The target is the copper chaperone CopZ from Gracilimonas, and the binder is a nanobody (VHH); both chains are numbered sequentially from their first residue.

Target sequence: MKTLTKTILRSDELNCPSCVNNIESNLNSMEGIEKATVKFNSGKIEVDHNPELVTEDDLLAAVQQSGYSATVSPF

Starting binder sequence: EVQLVESGGGLVQPGGSLRLSCTASGMIFGLGVEGWYRQAPGNQRELAATINSKGKTVYADSVKGRFTISRDKNTVYLQMNSLKPEDTAVYYCHLFPRIGKRLYKSYWGQGTQVTVSS

In silico complex, binder last:
């Protein structure tokens, strides 16, 4: 099974630059995440991950652990 | 070894209230993210309410002001007030702890049905 997919999350709560660093550091430290990038201006969180190890619901929970709400977005 | 058991679901009239409980064995709450997701027929499972290790809560917009999540060491609760037919769904308890240095794992309950109907 191919192991990487891209998931996009959106959050209305990204209103400071340090929020970006916290979310990126938390996500990039997790097994199963290849790369996580937060787009501060758009509130998008782009994650390349192995869906067998880290599901979309796991991503939402991980962002919540950093203190922010997010939803899964198609774009 | 980790098991989550939900209770408190059922049939209720619109405007009524229910309190869901989820009891954990093999692990305690408060060390990660836990809470409730729900899935109505024909829809994807969606977040209803979660709480993280620092006590920060997240609610779906559709339930804000009506649902309240809380927890103790062994149980996470969802108080659901002012229930609407749109709240009809299977509610799943979810626990997302850090189990290793970089390892996280989701645990799910079996779900409890909530039906809001006259």
């Amino acid at each position: 099974m191919k192991t990487l997919t891209k998931t996009i999350l959106r959050s209305d709560e990204l209103n400071c630059p340090s929020c970006v660093n916290n979310i990126e550091s938390n996500l990039n430290s997790m097994e199963g995440i290849e790369k996580a990038t937060v787009k501060f201006n758009s509130g998008k969180i782009e994650v390349d991950h192995n869906p067998e190890l880290v599901t979309e619901d796991d991503l939402l929970a991980a962002v919540q652990q950093s203190g922010y709400s997010a939803t899964v977005s198609p774009f | 070894e980790v098991q989550l058991v939900e209770s408190g679901g059922g049939l209720v009239q619109p405007g009524g209230s229910l309190r869901l409980s989820c009891t954990a064995s093999g692990m305690i709450f408060g060390l990660g993210v836990e809470g409730w997701y729900r899935q109505a027929p024909g829809n994807q499972r969606e977040l209803a309410a979660t709480i993280n290790s620092k006590g920060k809560t997240v609610y779906a917009d559709s339930v804000k002001g009506r649902f309240t999540i809380s927890r103790d060491k062994n149980t996470v609760y969802l108080q659901m007030n002012s229930l609407k037919p749109e709240d009809t769904a299977v509610y799943y308890c979810h626990l997302f702890p850090r189990i290793g240095k970089r390892l996280y794992k989701s645990y799910w309950g079996q779900g409890t049905q909530v039906t809001v109907s006259s």

The structures described here were generated by a model, and the binding effects were predicted by scoring the modelled interfaces, so nothing below was measured.

The first variant combined V58->I in CDR2 with L103->P in CDR3, and computed binding went down. In the starting design, which served as the baseline, the binder's V58 packed against the target's Q64 and S69, while L103 in the long CDR3 loop lay against the target's E31. The model did not settle on a reliable placement for the variant, so the new contacts could not be read. V58->I was a mild change, adding a little bulk to a side chain that stayed nonpolar. L103->P was more drastic: proline stiffens the chain, which may have disturbed the loop. The two mutations were not separated, and the baseline was kept.

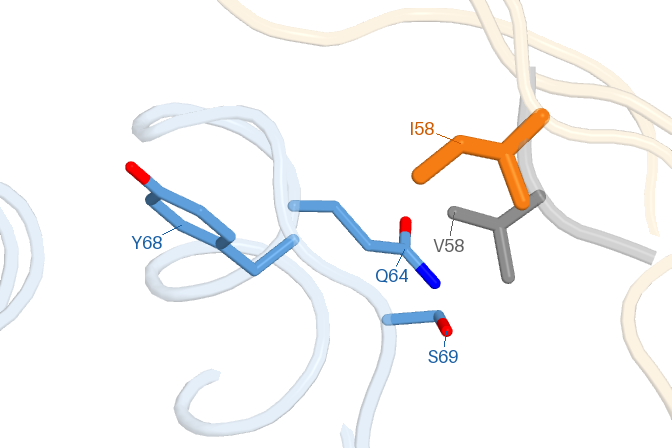
Close-up of V58->I, with the old side chain in gray, the new one in orange and the target's Q64, Y68 and S69 in blue. Only one of the repeated predictions is pictured each time, with dashes for its possible hydrogen bonds; a bond that most other predictions lack is treated as absent in the text.

Next came N52->S in CDR2 together with L103->D in CDR3. The calculation disfavored the pair. N52 had used its side chain to hydrogen-bond to the backbone of the target's Q64, and it also packed on Q64 and Q65, two residues on a helix. Serine is shorter and offers less surface for that packing. At position 103, aspartate put a negative charge where leucine had rested against the negatively charged E31, and repulsion there probably contributed. The modelled pose was too uncertain to show which contacts survived, and the baseline did not change.

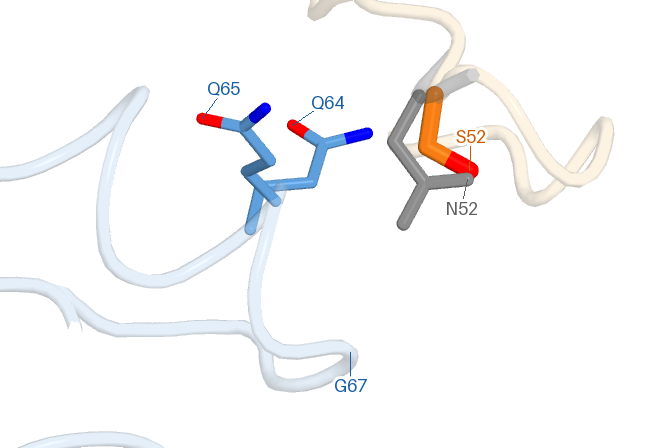
Close-up of N52->S, with the target's Q64, Q65 and G67.

A triple variant changed only CDR3: R98->I, R102->K and L103->D. The modelled interaction got weaker. R98 had made no lasting contact with the target. R102 had packed on S29 and formed a backbone-to-backbone hydrogen bond with E31, and R102->K kept its positive charge. L103->D again set an acid beside E31, so like-charge repulsion is a plausible part of the loss, though the variant cannot assign the effect to any one mutation. Its interface was not predicted with confidence either, and the baseline carried on.

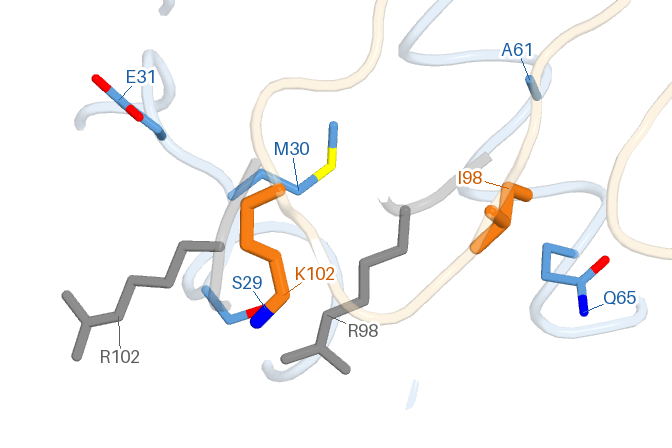
Close-up of R98->I and R102->K, with the target's S29, M30, E31, A61 and Q65.

K56->R in CDR2 was then paired with S106->A in CDR3, and computed binding went down. K56 was one of the busiest residues in the baseline. It formed a salt bridge with the target's E13, hydrogen-bonded through its side chain to the backbone of G67 and through its own backbone to Q64, and packed on G67. Arginine kept the positive charge but changed the size and shape of the group carrying it. S106 had hydrogen-bonded to the target's D58; alanine has no hydroxyl, so loss of that bond is a likely contributor. With no dependable pose for the variant, the share of each mutation stayed unknown, and the baseline was retained.

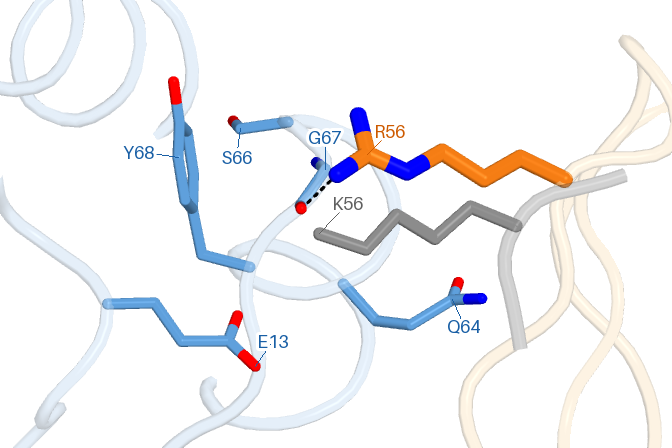
Close-up of K56->R, with the target's E13, Q64, S66, G67 and Y68.

Another variant altered three CDR3 positions at once, R102->H, L103->F and S106->P, and was disfavored by the calculation. The baseline contacts at stake were R102 with S29 and E31, L103 with E31, and the hydrogen bond from S106 to D58. Proline, like alanine, lacks the hydroxyl of serine, which may again have cost the contact with D58. Phenylalanine kept position 103 nonpolar but made it larger, and histidine replaced a long, charged side chain with a shorter ring. The model gave no trustworthy arrangement of these residues, and the baseline stood.

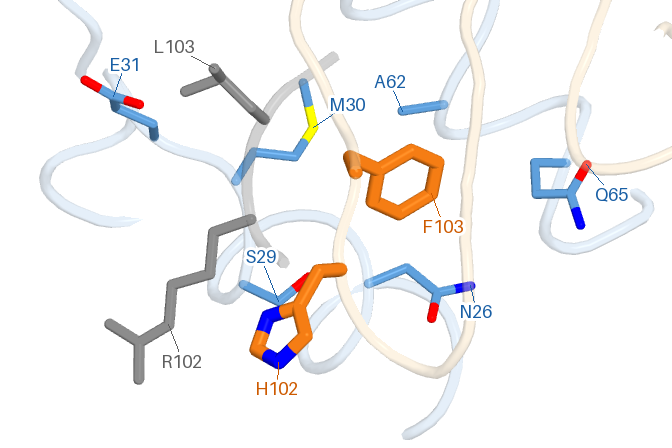
Close-up of R102->H and L103->F, with the target's N26, S29, M30, E31, A62 and Q65.

I51->S in CDR2 and Y104->Q in CDR3 were tested together. The result was a weaker modelled interaction. I51 made only marginal contact with the target's Q64, whereas Y104 packed on M30, a loop residue with a flexible, nonpolar side chain. Glutamine has no aromatic ring to lay against M30, which may explain part of the drop. I51->S also replaced a greasy side chain with a small polar one, so the loss cannot be pinned on position 104 alone. The variant's pose was unreliable, and it was not carried forward.

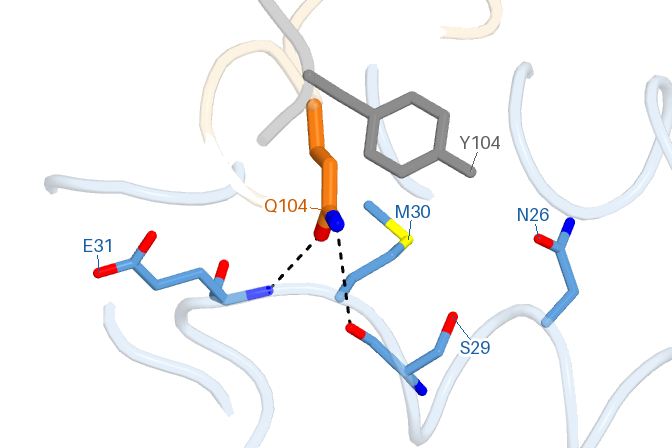
Close-up of Y104->Q, with the target's N26, S29, M30 and E31.

The next variant carried L103->N, Y104->R and S106->R, all in CDR3, and computed binding went down. On charge alone, an arginine at position 106 might have looked attractive, because the target's D58 is negative. But S106 was small and already hydrogen-bonded to D58, and the much larger arginine may not have been accommodated there. Meanwhile L103->N and Y104->R replaced the side chains that had packed on E31 and M30 with more polar ones. No clear pose emerged to show whether a new salt bridge formed, and the baseline remained the starting design.

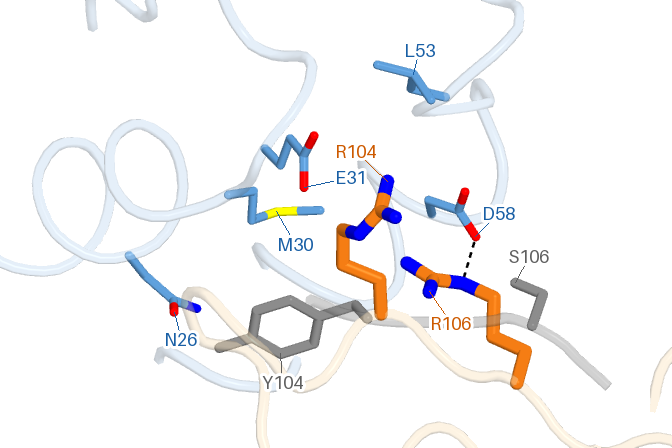
Close-up of Y104->R and S106->R, with the target's N26, M30, E31, L53 and D58.

H94->Y, F96->W and R102->K were introduced together in CDR3, and this variant was favored by the calculation. H94 had only grazed the target's D58 and A61. Y94 packed on D57 and A61, hydrogen-bonded to D58, and reached the backbone of D57 with its side chain. F96 had packed on D58, A61 and A62; the larger W96 kept those contacts and added M30 and Q65. K102, by contrast, lost the contacts R102 had made with S29 and E31. In CDR2, S53 gained a backbone hydrogen bond to Q65, and K56 gave up its bond to the backbone of G67 while packing on Y68 and S69. The extra aromatic surface at 94 and 96 probably outweighed the losses, though the three mutations were not tested apart. This variant became the new baseline.

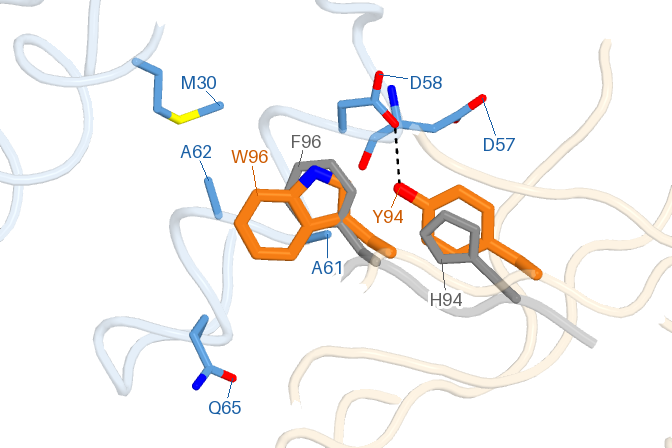
Close-up of H94->Y and F96->W, with the target's M30, D57, D58, A61, A62 and Q65.

On that baseline, I51->R in CDR2 was combined with Y104->H and S106->L in CDR3. Computed binding fell sharply. I51 still had only a fleeting contact with Q64, and Y104 no longer held any steady contact with the target. S106 did: it kept its hydrogen bond to D58. Leucine cannot make such a bond with its side chain, so S106->L likely did some of the harm. I51->R also placed a long, charged group where a nonpolar one had been. The pose was not predicted confidently, the contributions could not be divided, and the baseline was unchanged.

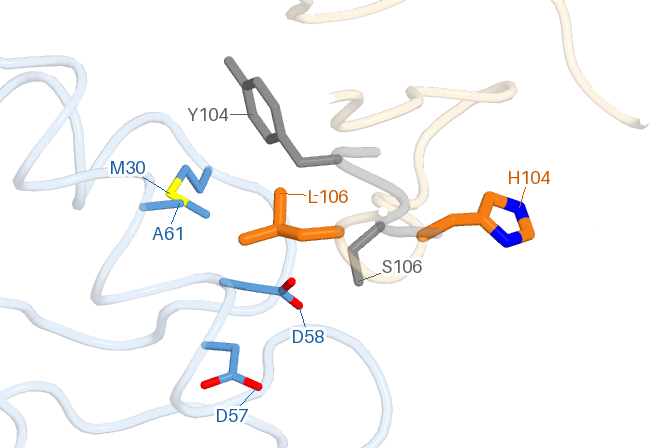
Close-up of Y104->H and S106->L, with the target's M30, D57, D58 and A61.

V33->N in CDR1 was joined by W96->I and L103->H in CDR3, and the calculation strongly disfavored the result. V33 had packed on the target's A61, Q64 and Q65, and W96 had spread across M30, D58, A61, A62 and Q65. Isoleucine is nonpolar but has no ring and much less surface than tryptophan, so it probably covered this patch poorly. V33->N added polarity beside A61, and L103->H changed the residue next to E31. All three may have mattered, and the model offered no firm pose from which to judge. The baseline was kept.

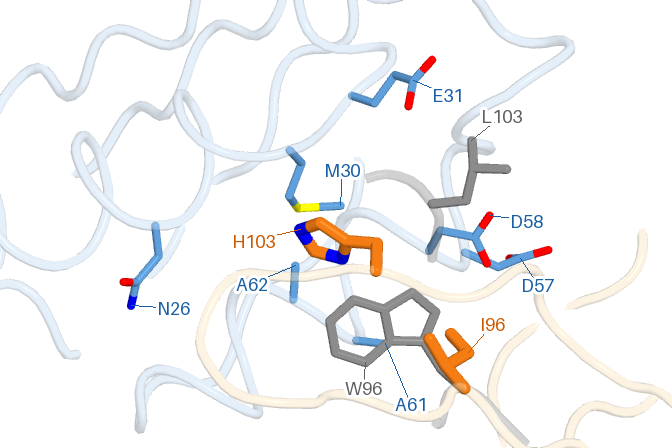
Close-up of W96->I and L103->H, with the variant laid onto the earlier design's pose and the target's N26, M30, E31, D57, D58, A61 and A62.

W96->F and Y104->W, both in CDR3, were made as a pair, and the modelled interaction got stronger. F96 gave up the contact with Q65 but still packed on M30, D58, A61 and A62. Y104 had been idle in the baseline; W104 packed on both M30 and Q65, so the pair together still covered the same patch. K102 regained a backbone-to-backbone hydrogen bond with E31, while Y94 lost its contacts with D57 and kept those with D58 and A61. Sharing the nonpolar surface between two aromatic rings may have been the advantage, though neither mutation was tried alone. This variant became the baseline.

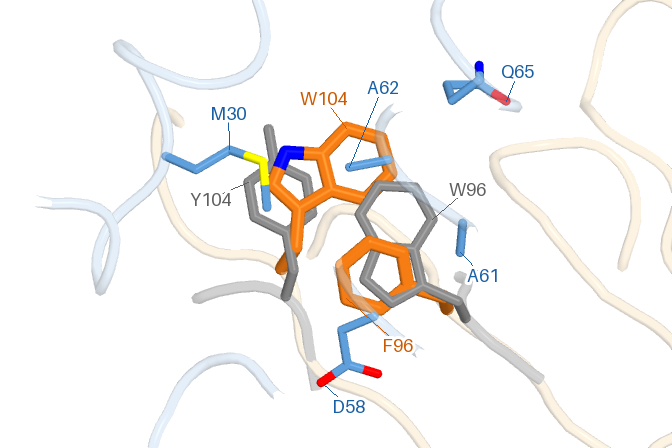
Close-up of W96->F and Y104->W, with the target's M30, D58, A61, A62 and Q65.

A further variant held I51->L in CDR2 with R98->I and L103->I in CDR3, and its computed binding dropped by a large margin. On paper it gained contacts: I98 packed on Q65, and I103 packed on M30 where L103 had only skimmed E31. L51 touched Q64 as lightly as I51 had. The one recorded loss was the backbone-to-backbone hydrogen bond between K102 and E31. That loss may have counted, but it seems small for so large a drop, and the contacts do not fully explain it. The baseline stayed in place.

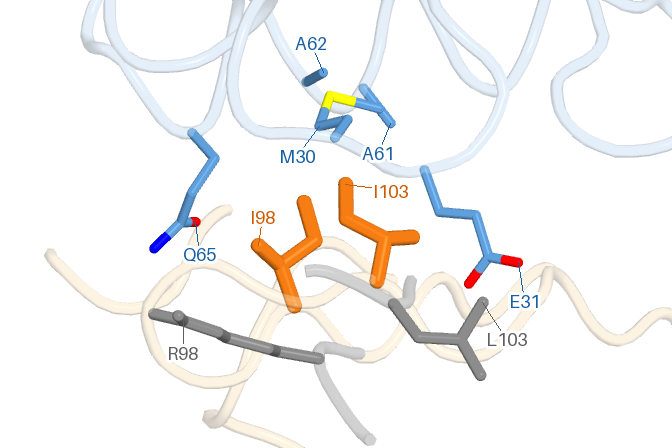
Close-up of R98->I and L103->I, with the target's M30, E31, A61, A62 and Q65.

N52->T and V58->M in CDR2 were combined with F96->W in CDR3; this variant was strongly disfavored by the calculation. W96 regained the contact with Q65, and M58 packed on Q64 and S69 just as V58 had. The damage showed around N52. T52 packed on Q64 but lost both the hydrogen bond to the backbone of Q64 and the packing on Q65. Nearby, S53 lost its backbone hydrogen bond to Q65, and V33 no longer packed on Q64. The shorter threonine probably could not replace what asparagine had done, although the other two mutations may have added to the loss. The baseline did not move.

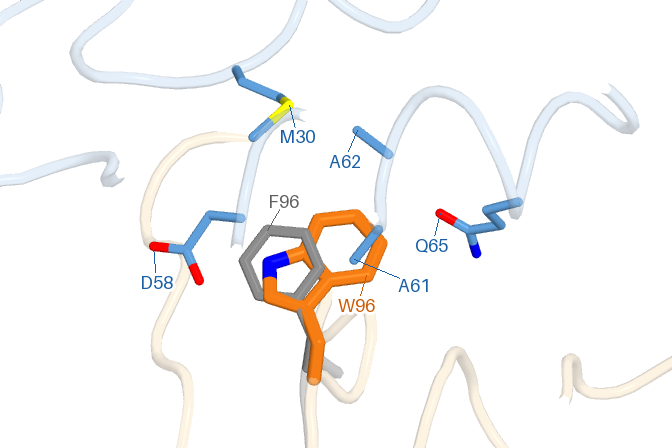
Close-up of F96->W, with the target's M30, D58, A61, A62 and Q65.

I51->L in CDR2 appeared again, now with P97->Q and L103->I in CDR3, and computed binding went up. The contacts do not explain why. L51 still brushed Q64, Q97 made no steady contact with the target, just like P97, and I103 touched E31 as faintly as L103 had. The comparison with the earlier variant is more instructive. Both carried I51->L and L103->I, but that one had R98->I and this one P97->Q. So R98->I was the likelier source of the earlier drop, unless P97->Q made up for a fault in the shared pair. This variant became the baseline.

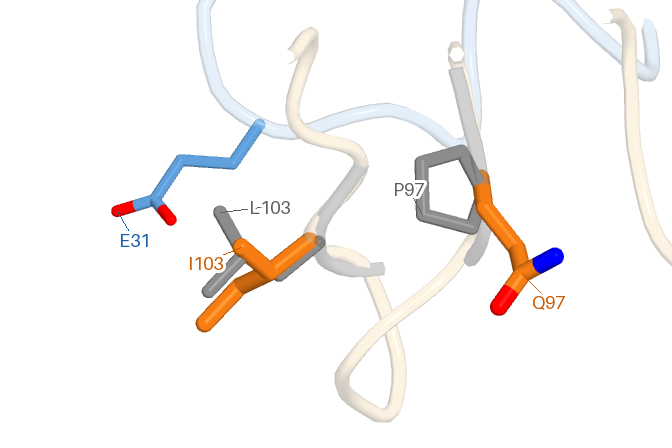
Close-up of P97->Q and L103->I, with the target's E31.

L51->F and N52->L in CDR2 were tried with K102->R in CDR3, and computed binding went down steeply. N52 had kept its side-chain hydrogen bond to the backbone of Q64 and its packing on Q64 and Q65. Leucine is similar in size but cannot hydrogen-bond through its side chain, a probable reason for part of the loss. L51->F added bulk beside it, and K102->R restored the residue of the starting design. No confident interface was modelled, so the three effects remained entangled, and the baseline was retained.

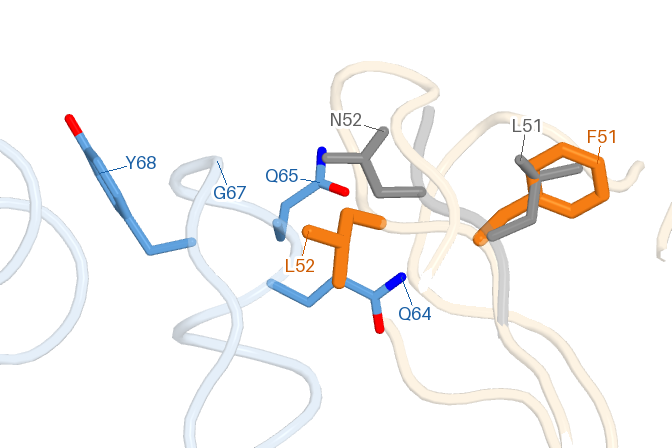
Close-up of L51->F and N52->L, with the variant laid onto the earlier design's pose and the target's Q64, Q65, G67 and Y68.

G32->D and V33->A in CDR1 were combined with F96->N in CDR3. The calculation disfavored this variant heavily. F96 had packed on M30, D58, A61 and A62, and asparagine, smaller and polar, was probably a poor partner for the nonpolar part of that patch. V33->A trimmed a side chain that packed on A61, Q64 and Q65, and G32->D put a charge beside Q65, which G32 had barely met. The pose was again uncertain, and the individual costs could not be separated. The baseline held.

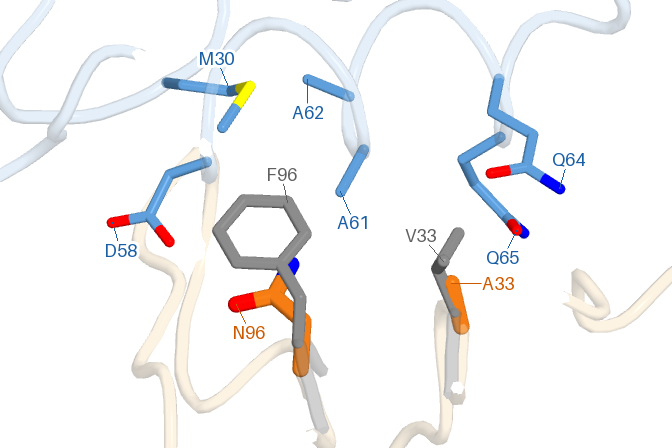
Close-up of V33->A and F96->N, with the variant laid onto the earlier design's pose and the target's M30, D58, A61, A62, Q64 and Q65.

The overall best was therefore the variant that brought in I51->L, P97->Q and L103->I on top of the earlier gains. Compared with the starting design it carried I51->L, H94->Y, P97->Q, R102->K, L103->I and Y104->W, with F96 back to its original identity. Its computed binding was far better than that of the start, and its interface was modelled with confidence.

Final binder sequence: EVQLVESGGGLVQPGGSLRLSCTASGMIFGLGVEGWYRQAPGNQRELAATLNSKGKTVYADSVKGRFTISRDKNTVYLQMNSLKPEDTAVYYCYLFQRIGKKIWKSYWGQGTQVTVSS

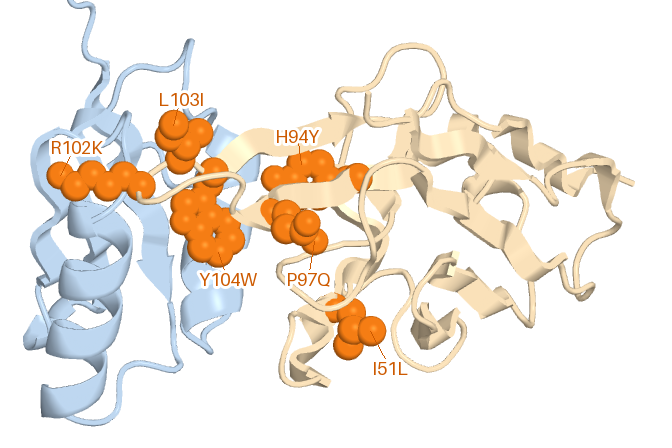
The whole final complex, with the target in pale blue, the binder in pale orange and the side chains that differ from the start as orange spheres.

Taken together, the predictions favored a binder that laid aromatic side chains over the patch formed by the target's M30, A61, A62 and Q65. Position 96 wanted a large aromatic residue: F and W both appeared in favored variants, while I and N appeared only in strongly disfavored ones. W was not better in every setting, since it also featured in a losing combination once W104 was present. W at 104 and Y at 94 each arrived in a favored variant, but always with other mutations.

Around the helix residues Q64 and Q65, the predictions favored keeping N52, which combined a hydrogen bond with packing; S, T and L there all came in losing combinations. V33 and V58 supplied modest nonpolar contact, and no replacement at either was part of a gain. K56 was worth keeping for its salt bridge with E13, although only R was tried. S106 suited D58 as a small hydrogen-bonding residue: A, P, R and L all accompanied losses.

Near E31, the predictions gave reason to avoid an acid at 103, while I was tolerated in the best design. K at 102 was acceptable, and its hydrogen bond to E31 came from the backbone. R98->I was best avoided, having been present in two losing variants. Because every variant changed more than one residue, these are leanings rather than proven single-residue effects, and testing the mutations one at a time would be the natural way to sharpen them.